# Substitutions in a nanobody against a possible transcriptional regulator

The target is a possible transcriptional regulator from the Terrabacteria group, or perhaps one domain of it.

Target sequence: MTGLSNYFRTRAALVTGTVDAIVEREMSEVGVLAPTSAEDLVDALCGLIDYTNVANRTVTAARLVLFLEASHDPALREALARGRAAMEASAVSAFHRLGARDPQTAATAVMACAEGLILHRIARHDTADPRPTFELVVRAAVS

The site is mostly helical and rich in acidic residues, with a tyrosine, small nonpolar residues and a few arginines among them. The binder is a 113-residue nanobody, numbered sequentially rather than by an antibody scheme.

Starting sequence: DVQLVESGGGLVQPGGSLRLSCAASESIANVKYDAWYRQGPGEQRELVAVILSDGRIDYADSVKGRFTISRDNAKNMVYLLMSNLRPEDTAVYYCNRNYRRPWGQGTQVTVSS

Computed backbone of the complex, before any changes:
């Protein structure tokens, strides 16, 4: 157990450090999510897709690979969960500010939507405008 | 609200250069990023360059090595130096701050022989 466990701990520490750097970069890039309207939030979400698809593509692709690895690596799963929790807290705050009845569910829905759109752009090279999709989800969440 | 005014566009021949300017009405101290987008005829608006508050810069692959984004905090200005322009760079160029609306009118860049 010790030798194999030490190997996984060392790998997890290196990957965790990489994940933490990715989270810090994303938080610094999109941490200005203080929308005053549903339209502002849709704009910010579209900007996030633009950034992750064009300017931040390498980091985003690395995140997807790490998510697949997390099914087999509890330390990696915890590190990714920390980053997701920070982003989710920001989304919950945005929906609370906009008066959503269930800000937690709204945040979950919009984050799943964003993750799916990013996956489609990376895996399928789908360049479709994300605005109609975000408008549908955001309006449903704040209605 | 931040007012962003784009300027510096024009007609240029292939291989030419242009420098776009973006004047912002607010202090840069609250800015997380500044970006340049472009929208060609019948196309969606696409991100071409971004500069973050910590100075990190990223470019779309289609313009990497040809375009340079820069920022002058003292003048509250953001620039896009475009070199070796190609016909496919023809678009209306917009600057954007913090992913927020409203978008400006943009500045037209036309690359044609």
């Amino acid at each position: 157990m010790t030798g194999l466990s030490n190997y996984f701990r060392t790998r997890a520490a290196l990957v965790t450090g990489t994940v933490d750097a990715i989270v810090e970069r994303e938080m610094s890039e999109v941490g200005v999510l203080a929308p005053t309207s549903a339209e502002d939030l849709v704009d910010a979400l579209c900007g996030l897709i633009d950034y992750t698809n064009v300017a931040n593509r390498t980091v985003t692709a690395a995140r997807l690979v790490l998510f697949l690895e997390a099914s087999h690596d509890p330390a990696l799963r915890e590190a990714l969960a920390r980053g997701r929790a920070a982003m989710e807290a920001s989304a919950v705050s945005a929906f609370h500010r906009l008066g959503a009845r269930d800000p937690q569910t709204a945040a979950t829905a919009v984050m799943a939507c964003a993750e799916g759109l990013i996956l489609h752009r990376i895996a399928r090279h789908d360049t479709a405008d994300p605005r109609p999709t975000f408008e549908l989800v955001v309006r449903a969440a704040v209605s | 609200d931040v007012q962003l005014v784009e300027s510096g566009g024009g007609l240029v021949q292939p291989g030419g250069s242009l420098r776009l300017s973006c004047a912002a009405s607010e202090s840069i101290a609250n800015v997380k990023y500044d970006a340049w987008y472009r929208q060609g005829p019948g196309e969606q608006r696409e991100l071409v360059a971004v500069i973050l508050s910590d100075g990190r810069i990223d470019y779309a692959d289609s313009v990497k090595g040809r375009f340079t984004i820069s920022r002058d905090n003292a003048k509250n200005m953001v620039y896009l130096l475009m070199s070796n322009l190609r016909p496919e760079d023809t678009a209306v160029y917009y600057c954007n701050r913090n992913y927020r609306r409203p978008w400006g009118q943009g500045t037209q860049v036309t690359v044609s022989s």

All structures and binding outcomes here are computed predictions, not measurements.

At the start, the binder's framework residues Tyr37 and Leu47 meet target Asp50. Of its complementarity-determining regions (CDRs), CDR2 lies against target Tyr51 and Ala55, while CDR3 reaches target Glu39, Asp43, Gly47 and Tyr51. Each round modifies the running best, initially this design.

## Round 1: Y99L

Problem: After Y99L, does predicted binding go down?

Solution: Yes, sharply. In CDR3, binder Tyr99 rests against target Gly47 and Tyr51. Leucine has neither its ring nor its hydroxyl, but the variant cannot be placed reliably, so the cause is uncertain. The starting design stays.

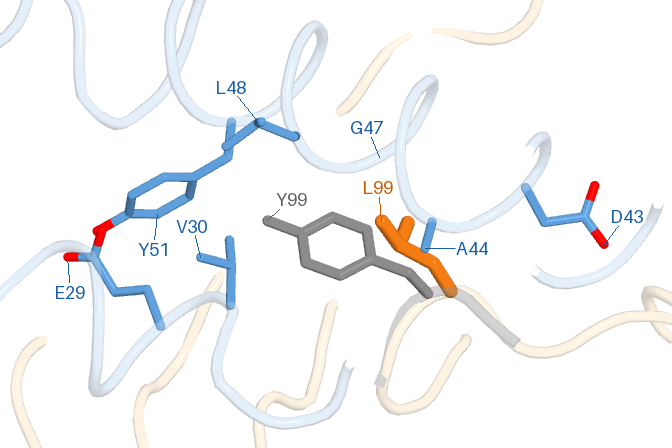
Y99L on the earlier pose, with the old side chain gray, the new one orange, and target residues including Gly47 and Tyr51 blue. Here and below, any dashes link polar atoms that lie close in one sampled model; the text counts only contacts that most of the models share.

## Round 2: L52I/Y99N

Problem: For binding, is L52I/Y99N an upgrade or a downgrade?

Solution: A large predicted downgrade. Binder Leu52 in CDR2 only grazes target Glu29 and Tyr51, while the binder's Tyr99 supplies packing that a small amide may not replace. No dependable pose emerges, and neither substitution can be blamed alone. Both are dropped.

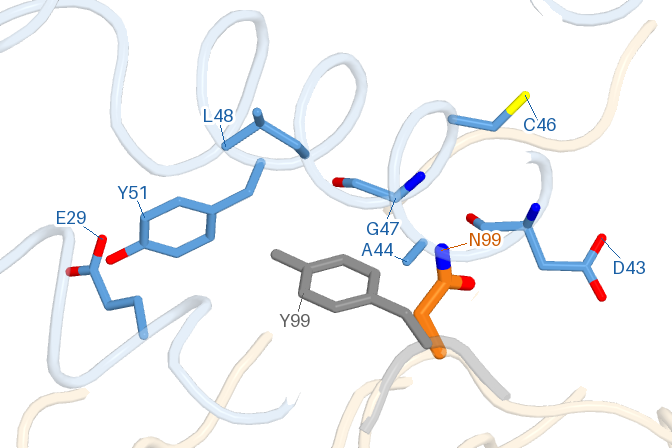
Y99N overlaid on the earlier pose, near target Cys46, Gly47 and Tyr51.

## Round 3: Y33R/R101D

Problem: How does Y33R/R101D compare with the running best?

Solution: It probably underperforms. Binder Tyr33 in CDR1 brushes target Glu29, and binder Arg101 in CDR3 forms salt bridges with target Glu39 and Asp43. Aspartate could repel those acids, but the new pose is uncertain and the substitutions are not tested separately. Neither is kept.

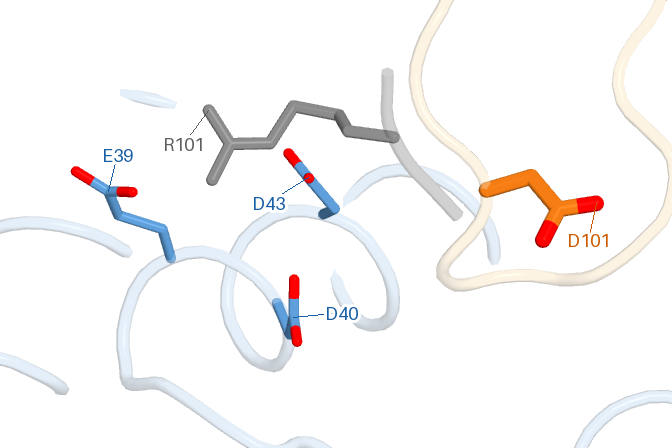
R101D overlaid on the earlier pose, beside target Glu39, Asp40 and Asp43.

## Round 4: L52Y

Problem: Does L52Y weaken or strengthen association with the target?

Solution: It greatly weakens the predicted association and is discarded. Binder Leu52 lies just within reach of target Glu29 and Tyr51. Tyrosine adds bulk and a hydroxyl, but without a trustworthy pose, contacts cannot explain the loss.

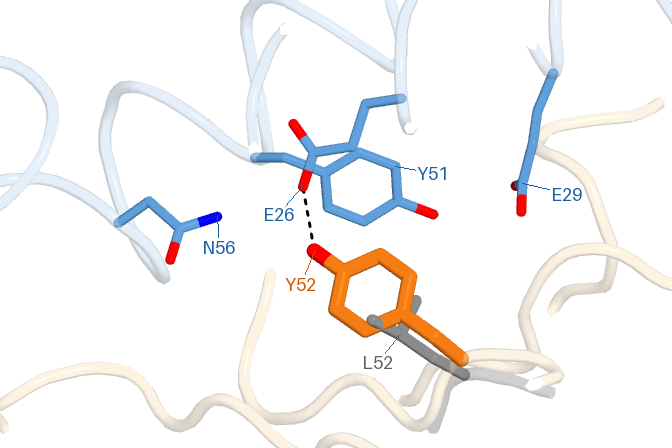
L52Y with target Glu26, Glu29 and Tyr51.

## Round 5: R100Y/R101Q

Problem: Does modelled binding fall after R100Y/R101Q?

Solution: Yes, steeply. Binder Arg100 skims target Asp40, and binder Arg101 pairs with target Glu39 and Asp43. Removing both positive charges plausibly costs attraction to this acidic patch, although the variant has no reliable placement. The starting design remains.

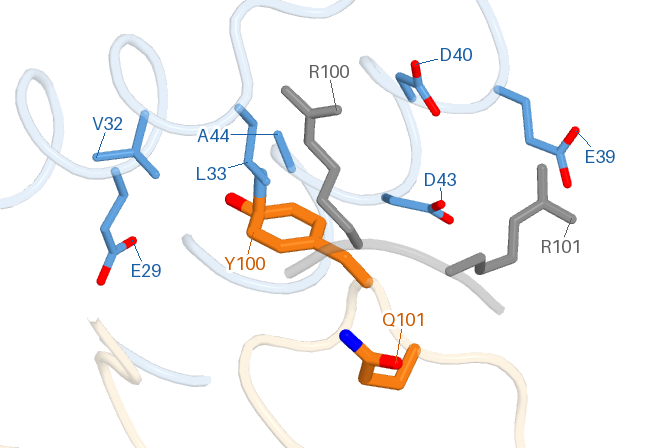
R100Y/R101Q near target Glu39, Asp40 and Asp43.

## Round 6: Y99H

Problem: Is Y99H an upgrade or a downgrade for binding?

Solution: A large predicted upgrade, and the new running best. Where binder Tyr99 lies against target Gly47 and Tyr51, His99 nestles against target Cys46 and Gly47. It hydrogen-bonds to target Asp50 and Arg131, with a backbone hydrogen bond to the latter too. Histidine's compact ring can both donate and accept hydrogen bonds, which may suit a spot between an acid and a base.

The pose also shifts. Binder Ser53 gains a hydrogen bond to target Glu29, and binder Asp54 forms a salt bridge with target Arg25 while approaching the like charge of that glutamate.

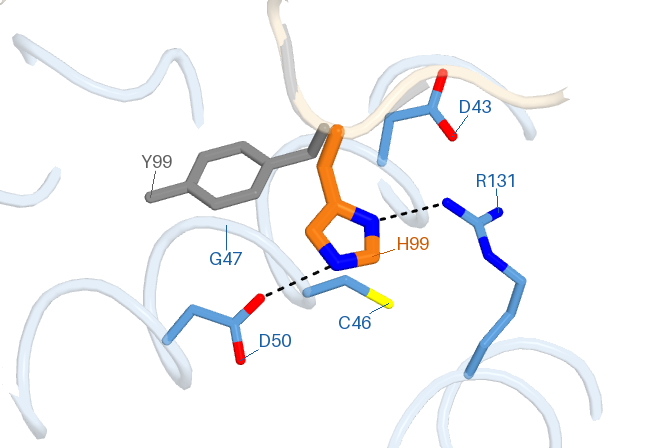
Y99H with target Cys46, Gly47, Asp50 and Arg131, the old binder overlaid on the new pose.

## Round 7: K32N/D58G

Problem: How does K32N/D58G fare against the running best?

Solution: It is predicted to bind less well. Binder Lys32 in CDR1 contacts target Val30 and Gly31, while binder Asp58 in CDR2 hydrogen-bonds to target Tyr51 and rests on it and Ala55. Neither replacement holds a steady contact, and binder His99 loses its backbone hydrogen bond. The two effects cannot be separated here, and the pair is dropped.

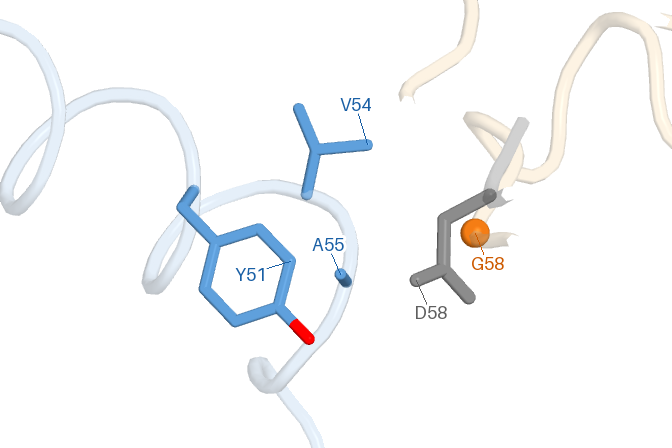
D58G beside target Tyr51, Val54 and Ala55.

## Round 8: N98F

Problem: Does N98F loosen or tighten the association?

Solution: It loosens the modelled association greatly. Binder Asn98 in CDR3 hardly reaches target Asp43, whereas phenylalanine presses against target Met27, Val30, Val32, Gly47 and Leu48. However, binder Tyr37 loses its hydrogen bond to target Asp50, and binder Val50 leaves target Tyr51. The new hydrophobic packing seems to displace more valuable contacts, and Asn98 stays.

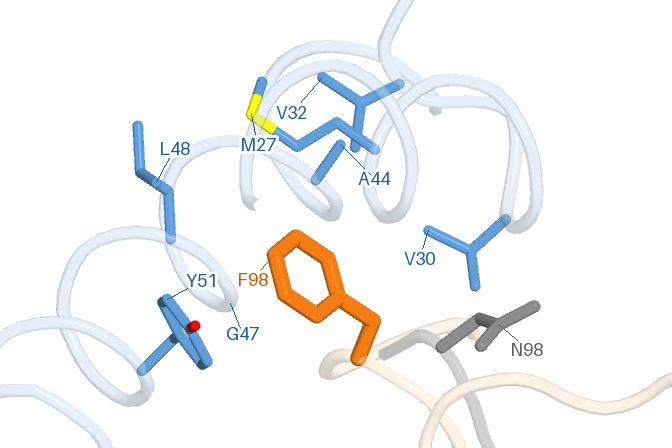
N98F among target Met27, Val30, Val32 and Leu48, the old binder overlaid on the new pose.

## Round 9: R56G/Y59F

Problem: After R56G/Y59F, does predicted binding drop?

Solution: No, it stays about level. In CDR2, binder Arg56 gives up a salt bridge to target Glu26 and a hydrogen bond to target Tyr51, perhaps offset by relief of repulsion from target Arg25. Binder residue 59 grazes target Val54 with either ring. The running best is unchanged.

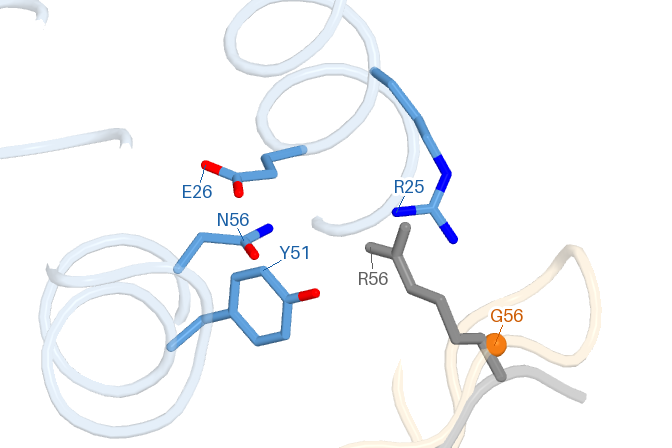
R56G near target Arg25, Glu26 and Tyr51.

## Round 10: R101G

Problem: Is R101G a step up or down for binding?

Solution: A predicted step down, so it is not kept. Binder Arg101 now lies along target Arg131, despite their like charges, and forms a salt bridge with target Glu135. Glycine has no side chain to maintain either contact, and the bridge from binder Asp54 to target Arg25 also disappears.

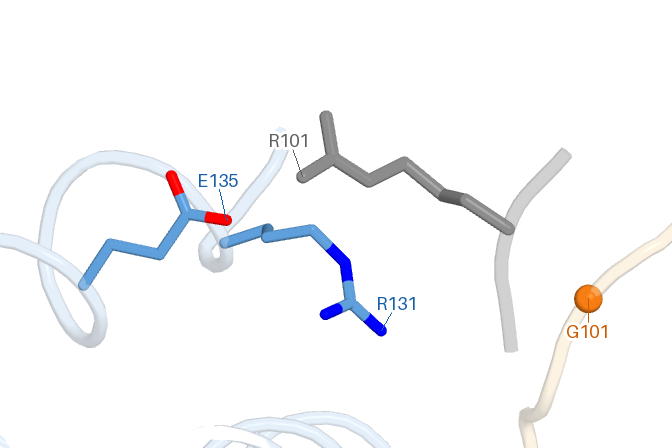
R101G with target Arg131 and Glu135.

## Round 11: K32S/R101K

Problem: How does K32S/R101K measure up to the running best?

Solution: It probably falls far short. Serine shortens the binder side chain that meets target Val30 and Gly31. Lysine keeps the charge facing target Glu135 but lacks arginine's broad guanidinium group. With no credible pose, the cause remains open, and both are discarded.

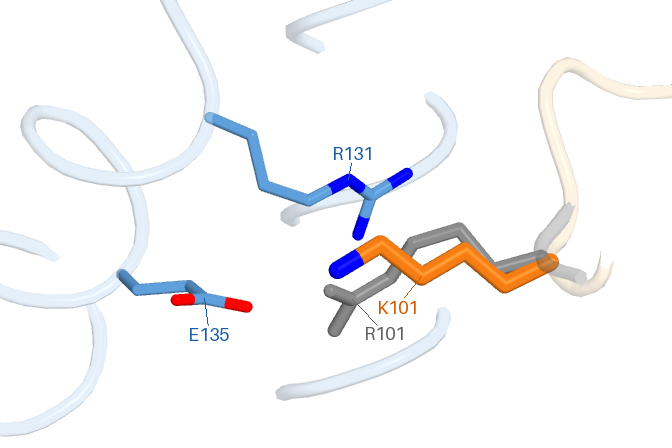
R101K overlaid on the earlier pose, beside target Arg131 and Glu135.

## Round 12: R100V

Problem: Does R100V weaken or strengthen the association?

Solution: Neither appreciably, as modelled. Binder Arg100 has a salt bridge with target Asp43, which valine only brushes. Binder His99 gains packing against that same aspartate, possibly compensating. The running best keeps arginine.

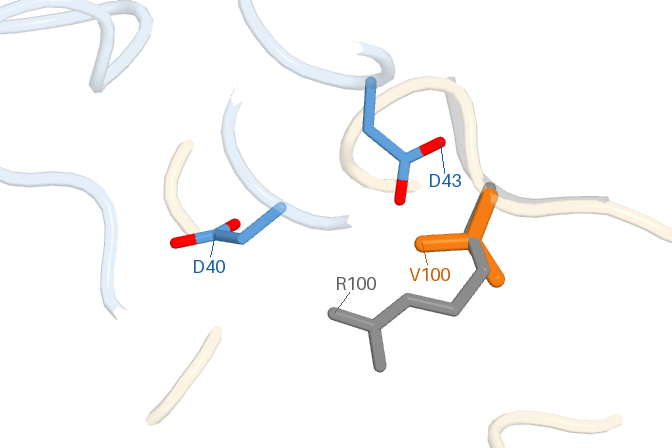
R100V near target Asp40 and Asp43.

## Round 13: R56Y

Problem: Does computed binding decline after R56Y?

Solution: Yes, by a wide margin. Tyrosine leans on target Tyr51 but loses the arginine's polar bonds, and binder Asp58 no longer hydrogen-bonds to or packs against that target residue. Since glycine at position 56 is tolerated in round 9, disruption by the ring is a likelier cause than the missing arginine. The substitution is dropped.

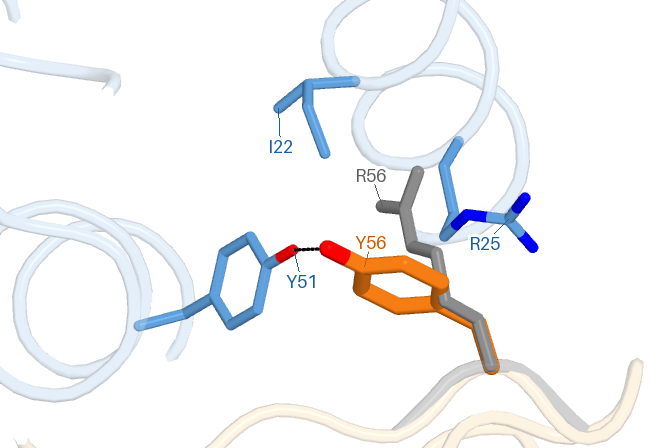
R56Y with target Ile22, Arg25 and Tyr51, the old binder overlaid on the new pose.

## Round 14: L52F

Problem: For binding, is L52F an upgrade or a downgrade?

Solution: A predicted upgrade, carried forward as the running best. Binder Phe52 meets target Glu29 and Tyr51 just as leucine does, but its ring may fill the space better. Binder Leu47 gains contact with target Tyr51, and target Glu29 trades a hydrogen bond from binder Ser53 for a salt bridge with binder Arg56. The poor result for the similar L52Y could reflect its hydroxyl or the earlier pose, before Y99H.

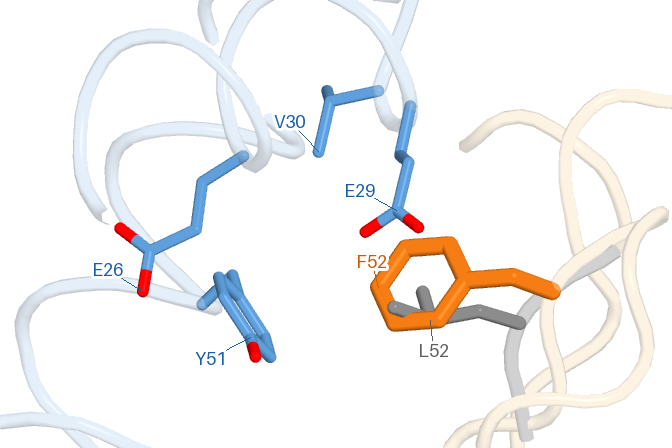
L52F beside target Glu29, Val30 and Tyr51.

## Round 15: D54Y

Problem: How does D54Y compare with the running best?

Solution: It probably matches it, and is not adopted. Binder Asp54 in CDR2 sits near the like charge of target Glu29, while tyrosine makes no lasting contact. Any relief of repulsion may be cancelled by the loss of binder Arg56's salt bridge to that glutamate.

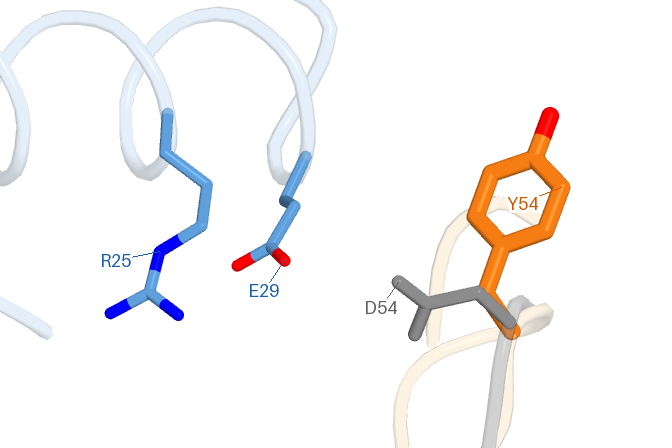
D54Y with target Arg25 and Glu29.

## Round 16: K32N/R100K

Problem: Does K32N/R100K weaken or strengthen the association?

Solution: It strengthens the predicted association and becomes the running best. Binder residue 32 moves its contact from target Gly31 to Val30. Binder Arg100 by now only skims target Asp43, whereas Lys100 lies against it and forms salt bridges with both it and target Asp40. Those bridges are a plausible source of the gain, but neither substitution is tested alone.

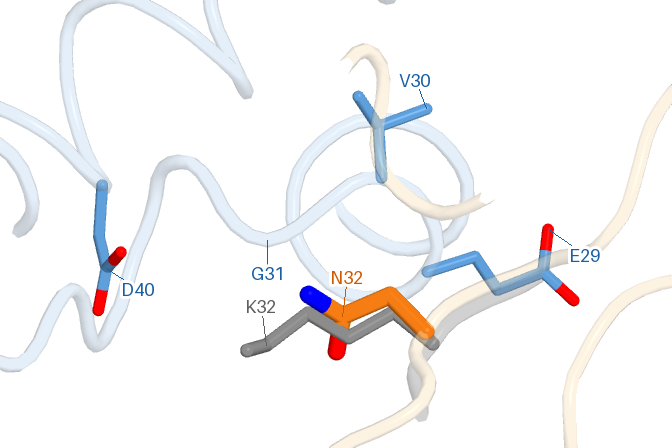
K32N near target Glu29, Val30 and Gly31.

## Round 17: H99F

Problem: After H99F, does predicted binding go down?

Solution: Yes, it does. Binder Phe99 retains packing against target Cys46 and Gly47 and the backbone hydrogen bond to target Arg131. It loses contact with target Asp43 and the side-chain hydrogen bonds to target Asp50 and Arg131, suggesting that histidine's ring nitrogens matter. Histidine stays.

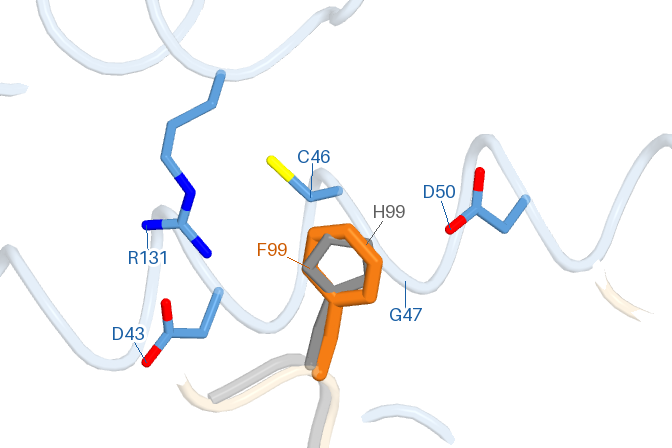
H99F among target Cys46, Gly47, Asp50 and Arg131.

## Round 18: K100M

Problem: Is K100M an upgrade or a downgrade for binding?

Solution: A large predicted downgrade, and it is not kept. Uncharged methionine cannot maintain binder Lys100's salt bridges to target Asp40 and Asp43. Despite new bridges elsewhere, binder Asn32 and Tyr33 leave target Val30, and binder Gln44 leaves target Thr127. Since R100V is neutral in an earlier design, the value of charge here seems to depend on the surrounding interface.

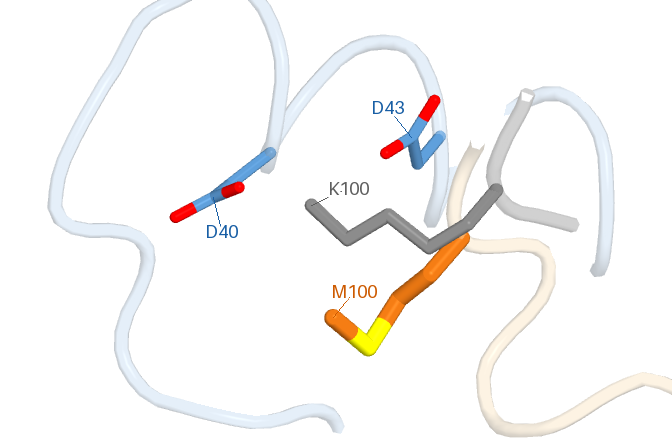
K100M beside target Asp40 and Asp43.

## The overall best: K32N/L52F/Y99H/R100K

The design from round 16 is predicted to bind far better than the start, with a confidently modelled interface.

Final sequence: DVQLVESGGGLVQPGGSLRLSCAASESIANVNYDAWYRQGPGEQRELVAVIFSDGRIDYADSVKGRFTISRDNAKNMVYLLMSNLRPEDTAVYYCNRNHKRPWGQGTQVTVSS

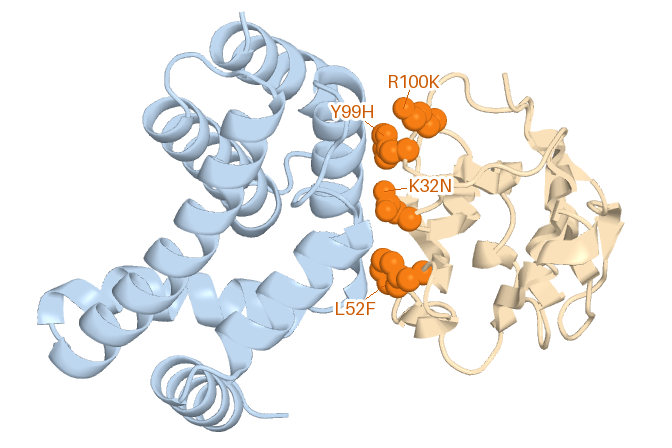
The final complex, with the target pale blue, the binder pale orange and the K32N/L52F/Y99H/R100K side chains as orange spheres.

## What this target wants from a binder

The predictions favor histidine at binder position 99, where a compact, polar ring fits against target Cys46 and Gly47 and links target Asp50 and Arg131. Beside it they favor positive side chains: binder Lys100 for target Asp40 and Asp43, and binder Arg101 for target Glu135. Lys100 arrives together with binder Asn32, which contacts target Val30, so their benefit is known only jointly.

Around target Tyr51, the favored arrangement is hydrophobic packing from binder Leu47, Val50 and Phe52, plus a hydrogen bond from binder Asp58, while binder Tyr37 holds target Asp50. Binder positions 54 and 59 appear more permissive.

The predictions disfavor leucine, phenylalanine or tyrosine relative to histidine at binder position 99, methionine at 100, and every tested variant that replaces Arg101. They also disfavor phenylalanine at 98 and tyrosine at 56, where a large ring gains packing of its own while established contacts with target Asp50 or Tyr51 are lost.